Target, an HTH cro/C1-type domain-containing protein from the Terrabacteria group (possibly one domain of a longer protein): MRKWLADLREEAGYSQQALADRIMISRSHLSSIEVGTRDPSVDTAKSISSALGFQWTLFFEDNGRISSRKTTA

Starting binder, a 117-residue nanobody: QVQLQESGGGLVQAGGSLRLSCAASGSISSIDDMGWYRQAPGKQRELVAVIKDGSTRYADSVKGRFTISRDNAKNTVYLQMDSLRPEDTAVYYCNALVLTVYGDQYWGQGTQVTVSS

Computed backbone of the complex, before any changes:
Amino acid sequence: MRKWLADLREEAGYSQQALADRIMISRSHLSSIEVGTRDPSVDTAKSISSALGFQWTLFFEDNGRISSRKTTA
Amino acid sequence: QVQLQESGGGLVQAGGSLRLSCAASGSISSIDDMGWYRQAPGKQRELVAVIKDGSTRYADSVKGRFTISRDNAKNTVYLQMDSLRPEDTAVYYCNALVLTVYGDQYWGQGTQVTVSS
């Protein structure tokens, strides 16, 4: 779950729908990224980070610092 | 490093039309999508239209009346506003997203649109 992302979006004054509209993705797509059930593409990560003002690489610096997960192999 | 300059605002009667322009200058090669927001007195700034790689998206309140377009040769985005209503009265802001490592966006200074009966 990416609570940090939802917090940044709310601090910037965006609803999920408003941010999704700005970066031209569906609200359900953005919700899945925030919940953590879907990883953003690099382009989507850059769009979100540009709208909210953070480095897009934050999506890939998770707590465990694991570059691959057993469930994804 | 990106400057956005809006023009084309003004006073117009209900049912009339205006065309807003937003010229981008500076480090424009990093700009991927551009959009228009508006802010009416006492209200939050709201998205009006976005254009990215020829794809467009509009707020429901302006669909069928407003058209966003882009002239890449002039690095300019336009908002054609037809069938204007008093509720379209607002300051209109141009916005650009920069798709780089640092994640940044740029805003114009805004142009006033006033629609009266």

Numbering runs sequentially along each chain, so it won't match the usual antibody schemes. Helix-turn-helix domains of this type are best known for binding DNA.

The starting nanobody sat against two parts of the target. One was a helix end carrying Asp21 and Arg22, with Met24 in the loop after it. The other was the helix stretch from Lys46 to Ala51, with Gln55 in the loop beyond. Arg22 was the hub: the binder's Asp33 (CDR1) formed a salt bridge with it, Asn95 (CDR3) hydrogen-bonded it, and Tyr37, Leu47, Val50 and Leu97 lay against it. The binder's Arg57 (CDR2) paired with Asp21, while CDR3 covered the second helix.

Every pose and every effect on binding below was computed by a structure prediction model; none was measured in a lab.

## Trial 1: positions 99 and 105

The swaps were alanine in place of Leu99 and arginine in place of Gln105, both in CDR3. The pair came out far behind in the prediction, so the starting design stayed the current lead. Leu99 had rested on the target's Lys46 and Ser47, and the Gln105 side chain had hydrogen-bonded the backbone of Ala51. The model could not place the variant reliably, so its new contacts can't be read. Losing leucine's bulk may have hurt, but the two swaps can't be separated.

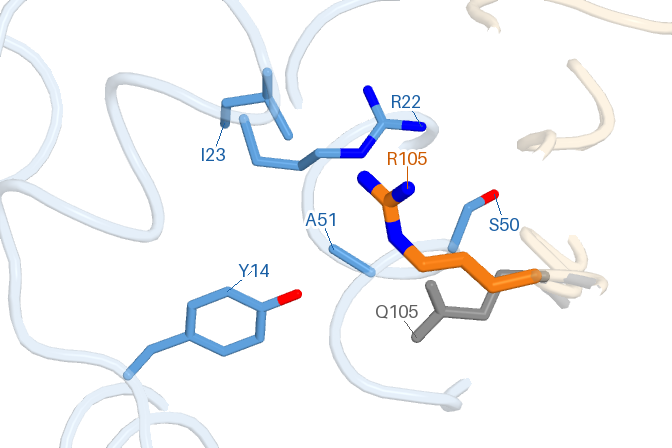
Arginine in place of Gln105, laid onto the earlier design's pose, with the old side chain in gray, the new one in orange and the target's Tyr14, Arg22, Ile23, Ser50 and Ala51 in blue. The close-ups each come from a single predicted structure, whose polar contacts are dashed; a bond that most other predictions lack is treated as absent in the text.

## Trial 2: glutamate at 101

This swap put glutamate in place of Val101, in CDR3. It was predicted to be neutral, and the current lead stayed put. Val101 had only grazed the target's Phe54, Gln55 and Trp56; Glu101 still brushed the last two. With so little contact before or after, a small effect is perhaps unsurprising.

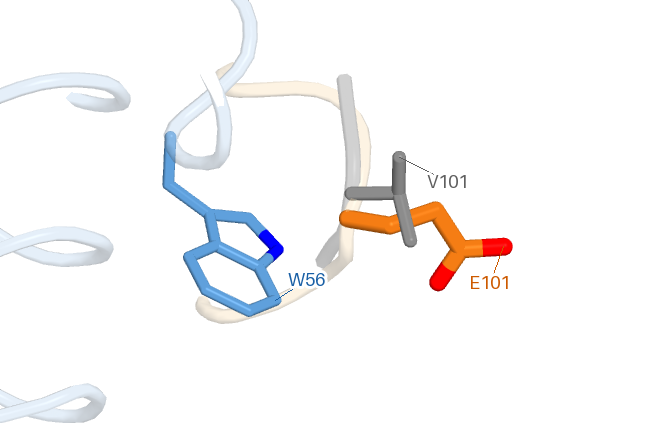
Glutamate in place of Val101, near the target's Trp56.

## Trial 3: isoleucine at 99

Here isoleucine went in place of Leu99, alone. The prediction called it neutral, and the lead was unchanged. Leucine had touched the target's Lys46 and Ser47, while isoleucine kept only Lys46. The two side chains are similar in size and equally greasy, which probably explains the small difference.

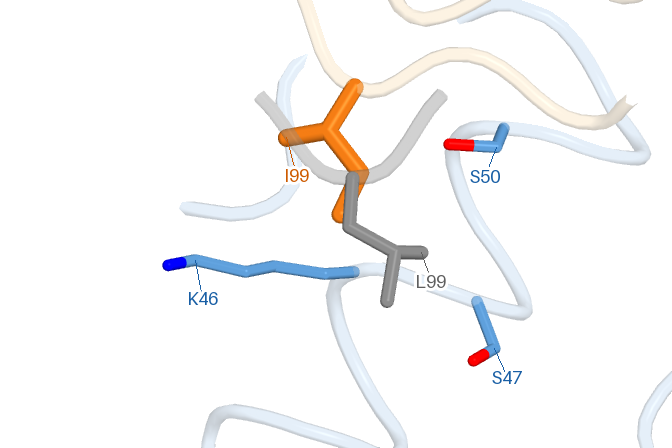
Isoleucine in place of Leu99, with the target's Lys46, Ser47 and Ser50.

## Trial 4: phenylalanine at 97

The swap was phenylalanine in place of Leu97, in CDR3. It came out far behind in the prediction and was dropped. Leu97 had nestled against the target's Arg22, Ser50 and Ala51, but no dependable pose emerged for the variant. Since this was a single swap, the predicted loss belongs to it. The larger aromatic ring may simply have been too big for the space leucine filled.

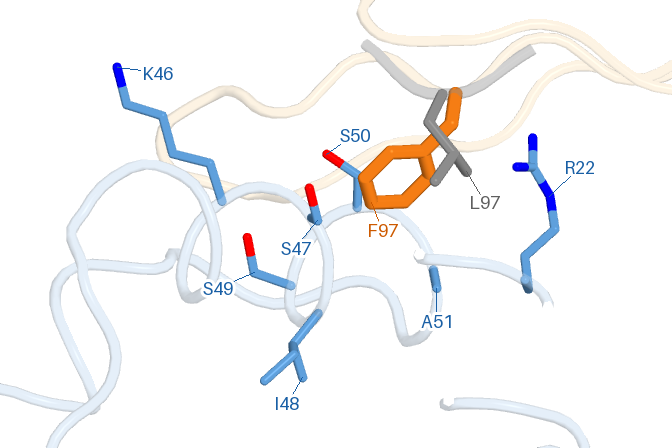
Phenylalanine in place of Leu97, laid onto the earlier pose, with the target's Arg22 and residues Lys46 to Ala51.

## Trial 5: positions 35, 50 and 104

Three swaps went in together: aspartate in place of Gly35 (CDR1), isoleucine in place of Val50 (CDR2) and valine in place of Asp104 (CDR3). The set was predicted to be strongly deleterious, leaving the lead as it was. Gly35 had sat lightly beside the target's Arg22, Val50 had rested on Arg22 and Met24, and Asp104 had skimmed Ser50. The variant's placement was too uncertain to interpret. A side chain where glycine had none is one suspect, but nothing here isolates it.

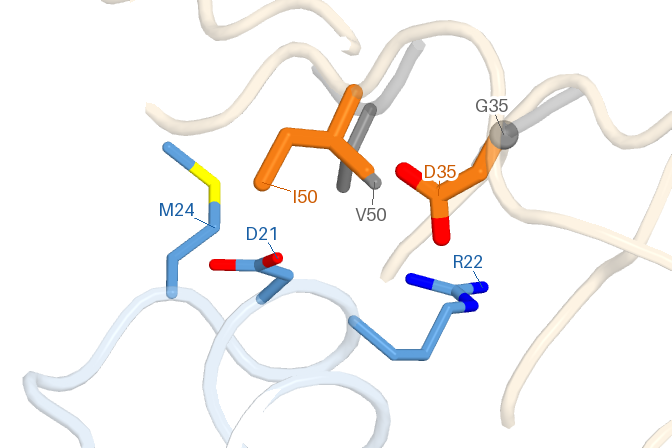
Isoleucine in place of Val50 and aspartate in place of Gly35, laid onto the earlier pose, with the target's Asp21, Arg22 and Met24.

## Trial 6: positions 33, 35 and 57

The swaps were glutamate in place of Asp33, glutamate in place of Gly35 and tyrosine in place of Arg57. Together they came out far behind in the prediction, and the lead held. Asp33 had formed a salt bridge with the target's Arg22. Arg57 had done more: a salt bridge with Asp21, contact with Met24, and side-chain hydrogen bonds to the backbone of Ala20 and Ile25. Tyrosine carries no charge to pair with Asp21, which may have contributed, though the model gave no trustworthy pose and the three can't be untangled.

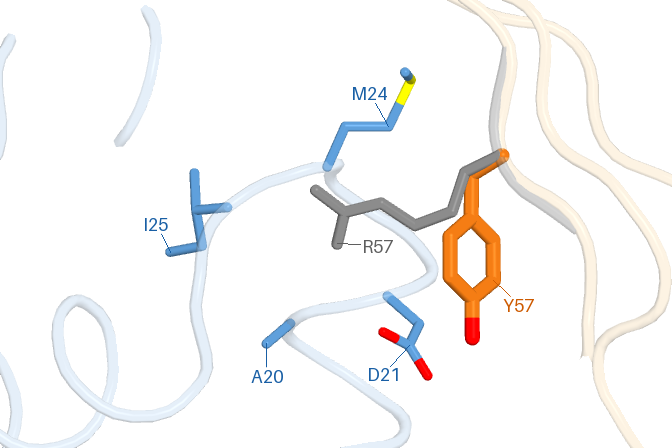
Tyrosine in place of Arg57, laid onto the earlier pose, with the target's Ala20, Asp21, Met24 and Ile25.

## Trial 7: positions 99 and 105 again

This time aspartate replaced Leu99 and serine replaced Gln105. The pair came out behind in the prediction, though not as drastically as some, and wasn't kept. At stake were the same contacts as in trial 1: Leu99 on the target's Lys46 and Ser47, and the Gln105 side chain's hydrogen bond to the backbone of Ala51. Serine is shorter than glutamine and may not have kept that bond, but the variant's pose was too unsure to check.

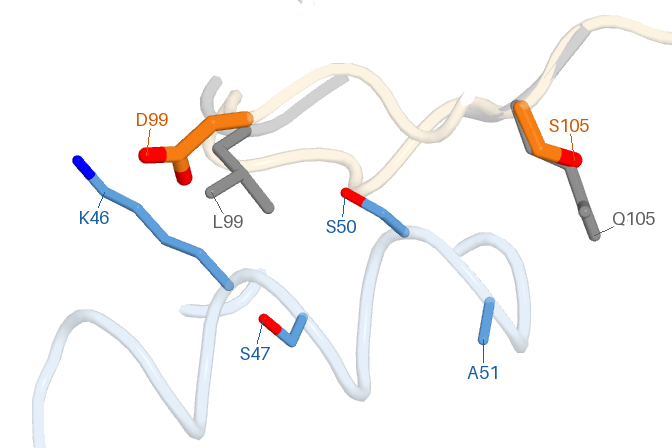
Aspartate in place of Leu99 and serine in place of Gln105, laid onto the earlier pose, with the target's Lys46, Ser47, Ser50 and Ala51.

## Trial 8: glutamate at 104

The swap was glutamate in place of Asp104, in CDR3. It came out ahead in the prediction and became the current lead. The contacts don't explain why: both residues only skimmed the target's Ser50, and the binder's Arg57 lost its hydrogen bond to the backbone of Ala20. The negative charge was kept, on a side chain one carbon longer.

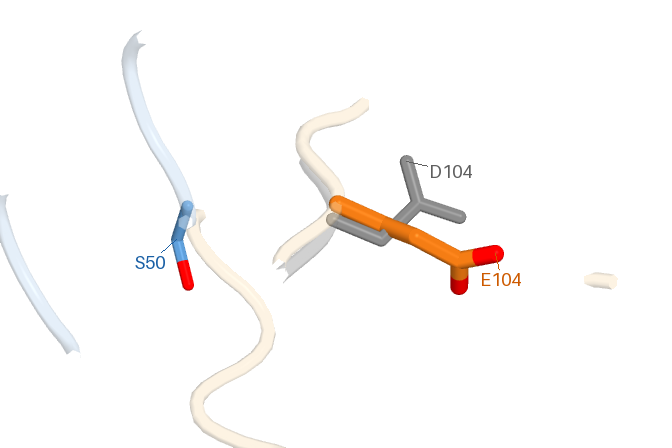
Glutamate in place of Asp104, beside the target's Ser50.

## Trial 9: isoleucine at 99, on the new lead

Isoleucine in place of Leu99 was tried again, now alongside Glu104. This time it was predicted to be deleterious, and the lead stayed. Both side chains rested on the target's Lys46, so the listed contacts show no reason for the drop. The same swap had been neutral in trial 3, a reminder that a prediction can depend on the surrounding design.

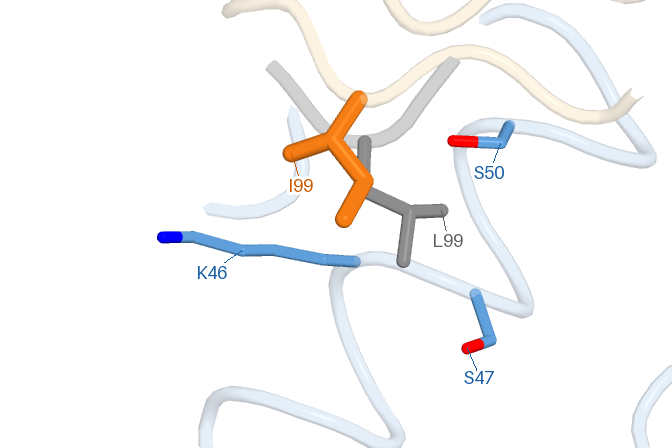
Isoleucine in place of Leu99 in the later design, with the target's Lys46, Ser47 and Ser50.

## Trial 10: positions 96, 97 and 103

Three CDR3 swaps were combined: serine in place of Ala96, glutamine in place of Leu97 and isoleucine in place of Gly103. The set came out far behind in the prediction and was set aside. Ala96 had lightly touched the target's Arg22, Leu97 had covered Arg22, Ser50 and Ala51, and Gly103 had run close to Ser49, Ser50, Gly53 and Phe54. No reliable pose followed. Polar glutamine may have suited leucine's place poorly, but the blame can't be assigned.

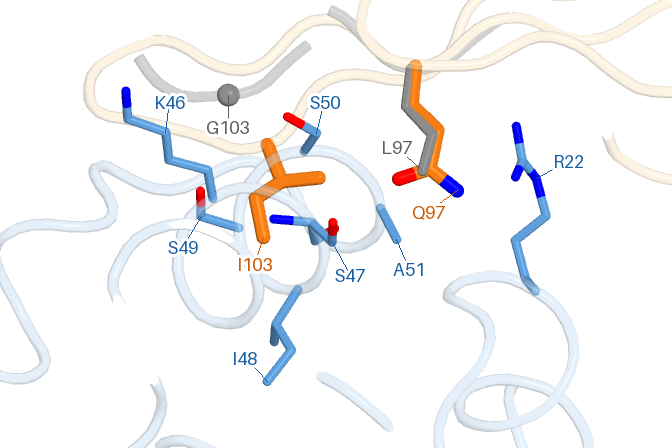
Isoleucine in place of Gly103 and glutamine in place of Leu97, laid onto the earlier pose, with the target's Arg22 and residues Lys46 to Ala51.

## Trial 11: valine at 34

The swap was valine in place of Met34, in CDR1. It was predicted to be beneficial and became the current lead. Position 34 itself changed little, grazing the target's Arg22 either way. Elsewhere, the binder's Lys52 now rested on Met24 and the Asn95 backbone hydrogen-bonded Arg22, while Arg57 lost its bond to the backbone of Ile25. Any benefit was probably indirect.

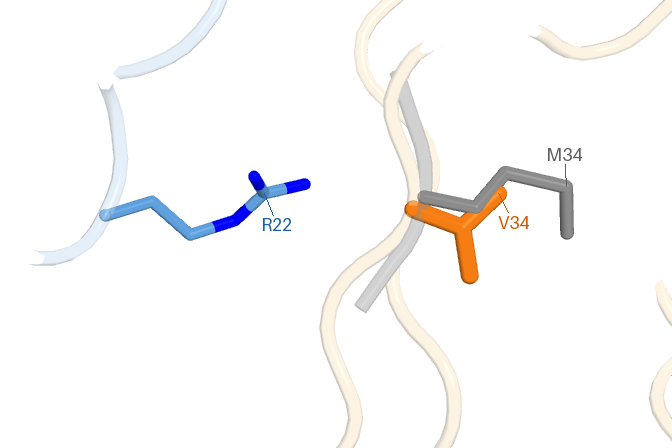
Valine in place of Met34, near the target's Arg22.

## Trial 12: positions 33 and 55

Serine went in place of Asp33 (CDR1) and arginine in place of Ser55 (CDR2). The pair came out ahead in the prediction and was carried forward. Asp33 had held the target's Arg22 through a salt bridge and a backbone hydrogen bond; Ser33 kept a hydrogen bond to it. Ser55 had just grazed Met24, whereas Arg55 formed a salt bridge with Asp43. The binder's Asp32 also gained a hydrogen bond to Ser47, while Lys52 lost its contacts with Met24 and Ser47. The new opposite-charge pairing at Asp43 may have helped, but neither swap was tested alone here.

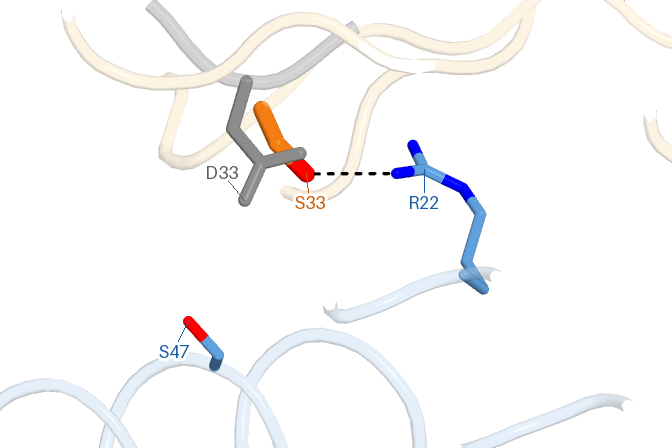
Serine in place of Asp33, with the target's Arg22 and Ser47.

## Trial 13: isoleucine at 35

The swap was isoleucine in place of Gly35, by itself. It was predicted to be strongly deleterious, so the lead didn't change. Gly35 had lain lightly against the target's Arg22, and the model lost confidence in the variant's pose. As a single swap it points to position 35 directly: there may be no room for a bulky side chain.

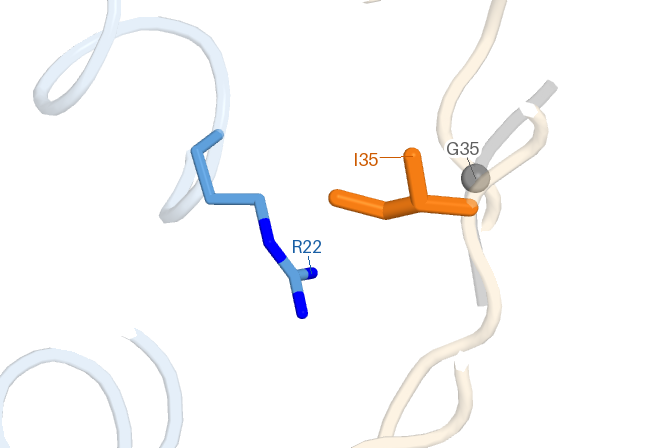
Isoleucine in place of Gly35, near the target's Arg22.

## Trial 14: leucine at 101

Leucine was placed where Val101 had been. The prediction was neutral, and the lead stayed. Both residues rested on the target's Gln55, and Leu101 added a backbone-to-backbone hydrogen bond with Trp56. The binder's Lys52 and Tyr102 also picked up hydrogen bonds, to Ser47 and Gln55, but Asp32 now sat near the like-charged Asp43. Extra contacts did not translate into a predicted gain.

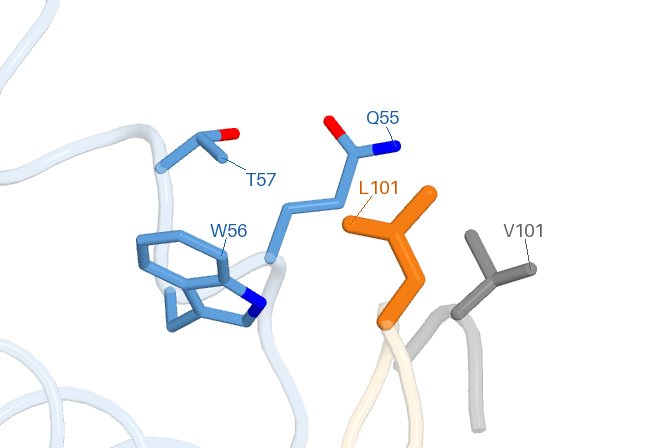
Leucine in place of Val101, with the target's Gln55, Trp56 and Thr57.

## Trial 15: positions 33, 52 and 57

The swaps were phenylalanine in place of Ser33, glutamate in place of Lys52 and phenylalanine in place of Arg57. Together they came out behind in the prediction and were not kept. Phe33 reached the target's Ile23, Met24 and Ser47, and Phe57 touched Asp21 and Met24, where Arg57 had by now touched only Met24. But Lys52 had been in a salt bridge with Asp43, and Glu52 merely brushed Met24. Reversing that charge is a plausible cost, though the trial doesn't isolate it.

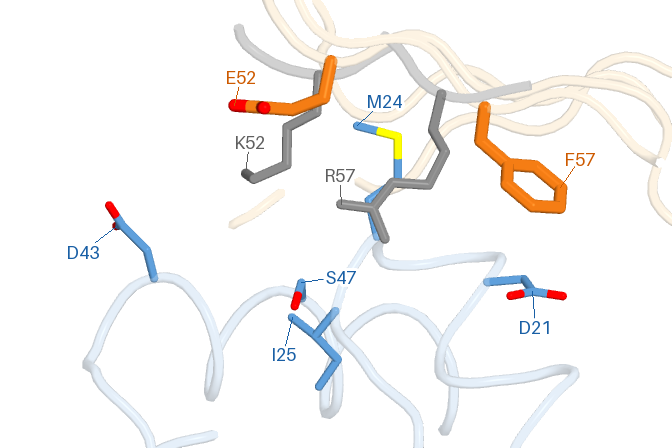
Phenylalanine in place of Arg57 and glutamate in place of Lys52, with the target's Asp21, Met24, Ile25, Asp43 and Ser47.

## Trial 16: positions 57, 99 and 101

Threonine went in place of Arg57, glutamate in place of Leu99 and tyrosine in place of Val101. The set came out ahead in the prediction and became the current lead. Thr57 still touched the target's Met24. Glu99 stayed against Lys46 but gave up Ser50, and Tyr101 kept Gln55 while adding a hydrogen bond to it. Glutamate's charge is opposite to that of Lys46, which may have helped, but credit can't be divided among the three.

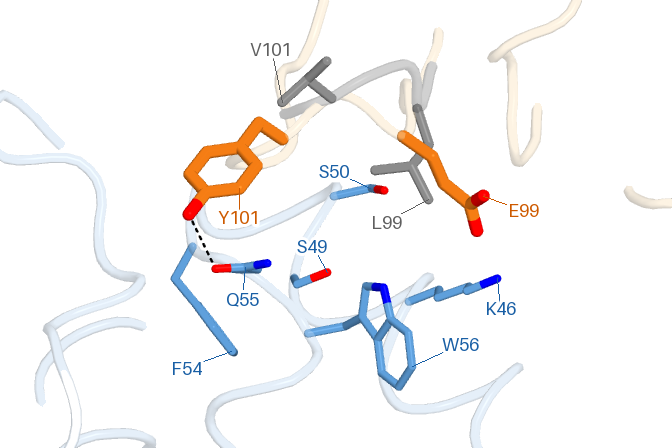
Glutamate in place of Leu99 and tyrosine in place of Val101, with the target's Lys46, Ser49, Ser50, Phe54, Gln55 and Trp56.

## Trial 17: positions 52, 102 and 105

The swaps were threonine in place of Lys52, aspartate in place of Tyr102 and phenylalanine in place of Gln105. They were predicted to be strongly deleterious together, and the lead held. Lys52 had been paired with the target's Asp43, Tyr102 had shared a backbone-to-backbone hydrogen bond with Phe54, and the Gln105 side chain had bonded both Tyr14 and the backbone of Ala51. The variant had no reliable pose. Phenylalanine's side chain can't form hydrogen bonds like glutamine's, a likely part of the loss.

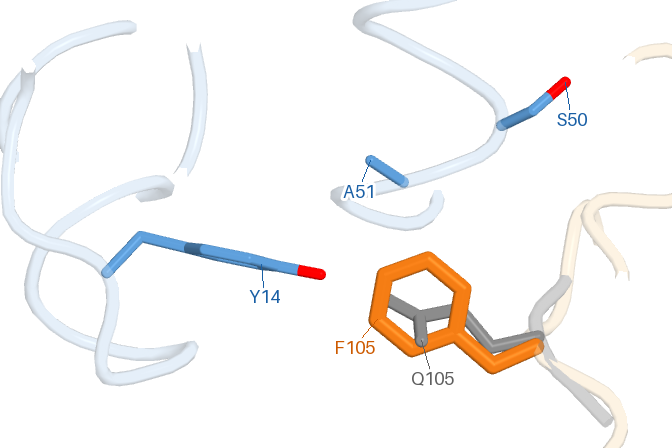
Phenylalanine in place of Gln105, laid onto the earlier pose, with the target's Tyr14, Ser50 and Ala51.

## Trial 18: aspartate at 33

The last swap returned aspartate in place of Ser33. It came out far behind in the prediction, and the lead stayed. Asp33 did regain its salt bridge with the target's Arg22, and its backbone still hydrogen-bonded that residue. However, the neighboring Asp32 lost its contacts with Ser47, which may have outweighed the regained pairing.

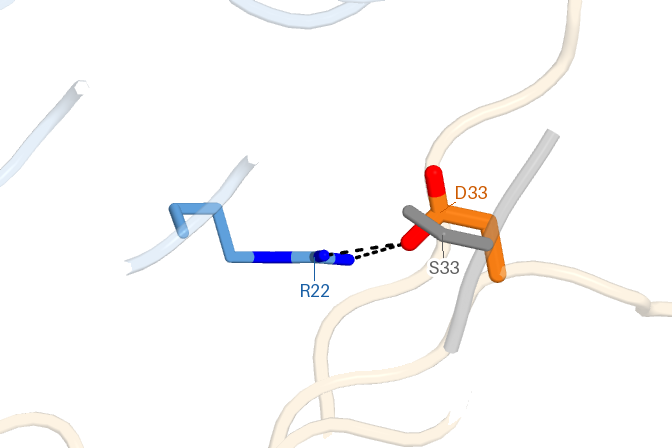
Aspartate in place of Ser33, with the target's Arg22.

## Where it ended up

The best design overall was the lead from trial 16, predicted to be far better than the starting nanobody. It carried seven changes: valine at 34, serine at 33, arginine at 55, threonine at 57, glutamate at 99 and 104, and tyrosine at 101.

Final design: QVQLQESGGGLVQAGGSLRLSCAASGSISSIDSVGWYRQAPGKQRELVAVIKDGRTTYADSVKGRFTISRDNAKNTVYLQMDSLRPEDTAVYYCNALVETYYGEQYWGQGTQVTVSS

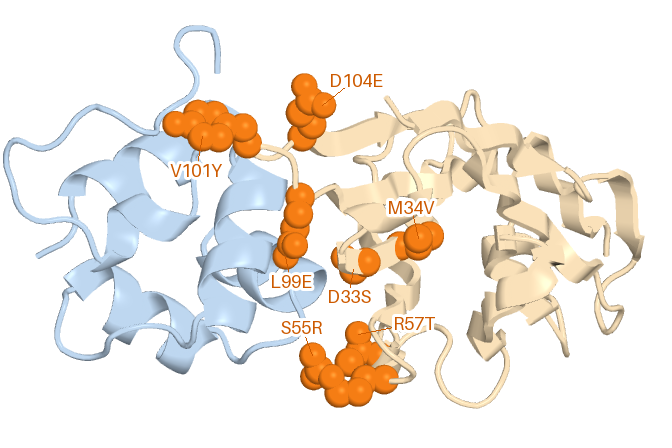
The whole final complex, with the target in pale blue, the binder in pale orange and the side chains that differ from the start as orange spheres.

## What this target wants from a binder

The predictions favor building around the target's Arg22. Keep Leu97 against it: phenylalanine alone was strongly disfavored, and glutamine fared badly in company. Keep glycine at 35, where isoleucine alone failed in the prediction and both acidic swaps sat in losing sets. At 33, small, polar serine suited the later design better than aspartate, even though aspartate made the salt bridge.

Near Asp43, a positive charge at 52 looks sensible; both sets that removed it came out behind, though other swaps were involved. Gln105 deserves similar caution, since arginine, serine and phenylalanine all appeared in losing sets.

Toward Lys46, position 99 accepted leucine or, within a winning set, glutamate. Isoleucine was neutral, then worse, and aspartate lost alongside another swap, so negative charge alone is no guarantee. Position 101 was forgiving, with tyrosine favored only as part of a set. At 104, glutamate was the better acid, for reasons the contacts don't reveal. At 57, threonine was acceptable in the later design, while the sets carrying an aromatic there lost.

The broad lesson is to protect the snug and hydrogen-bonded positions, match charges at the edges, and not judge a design by its number of contacts.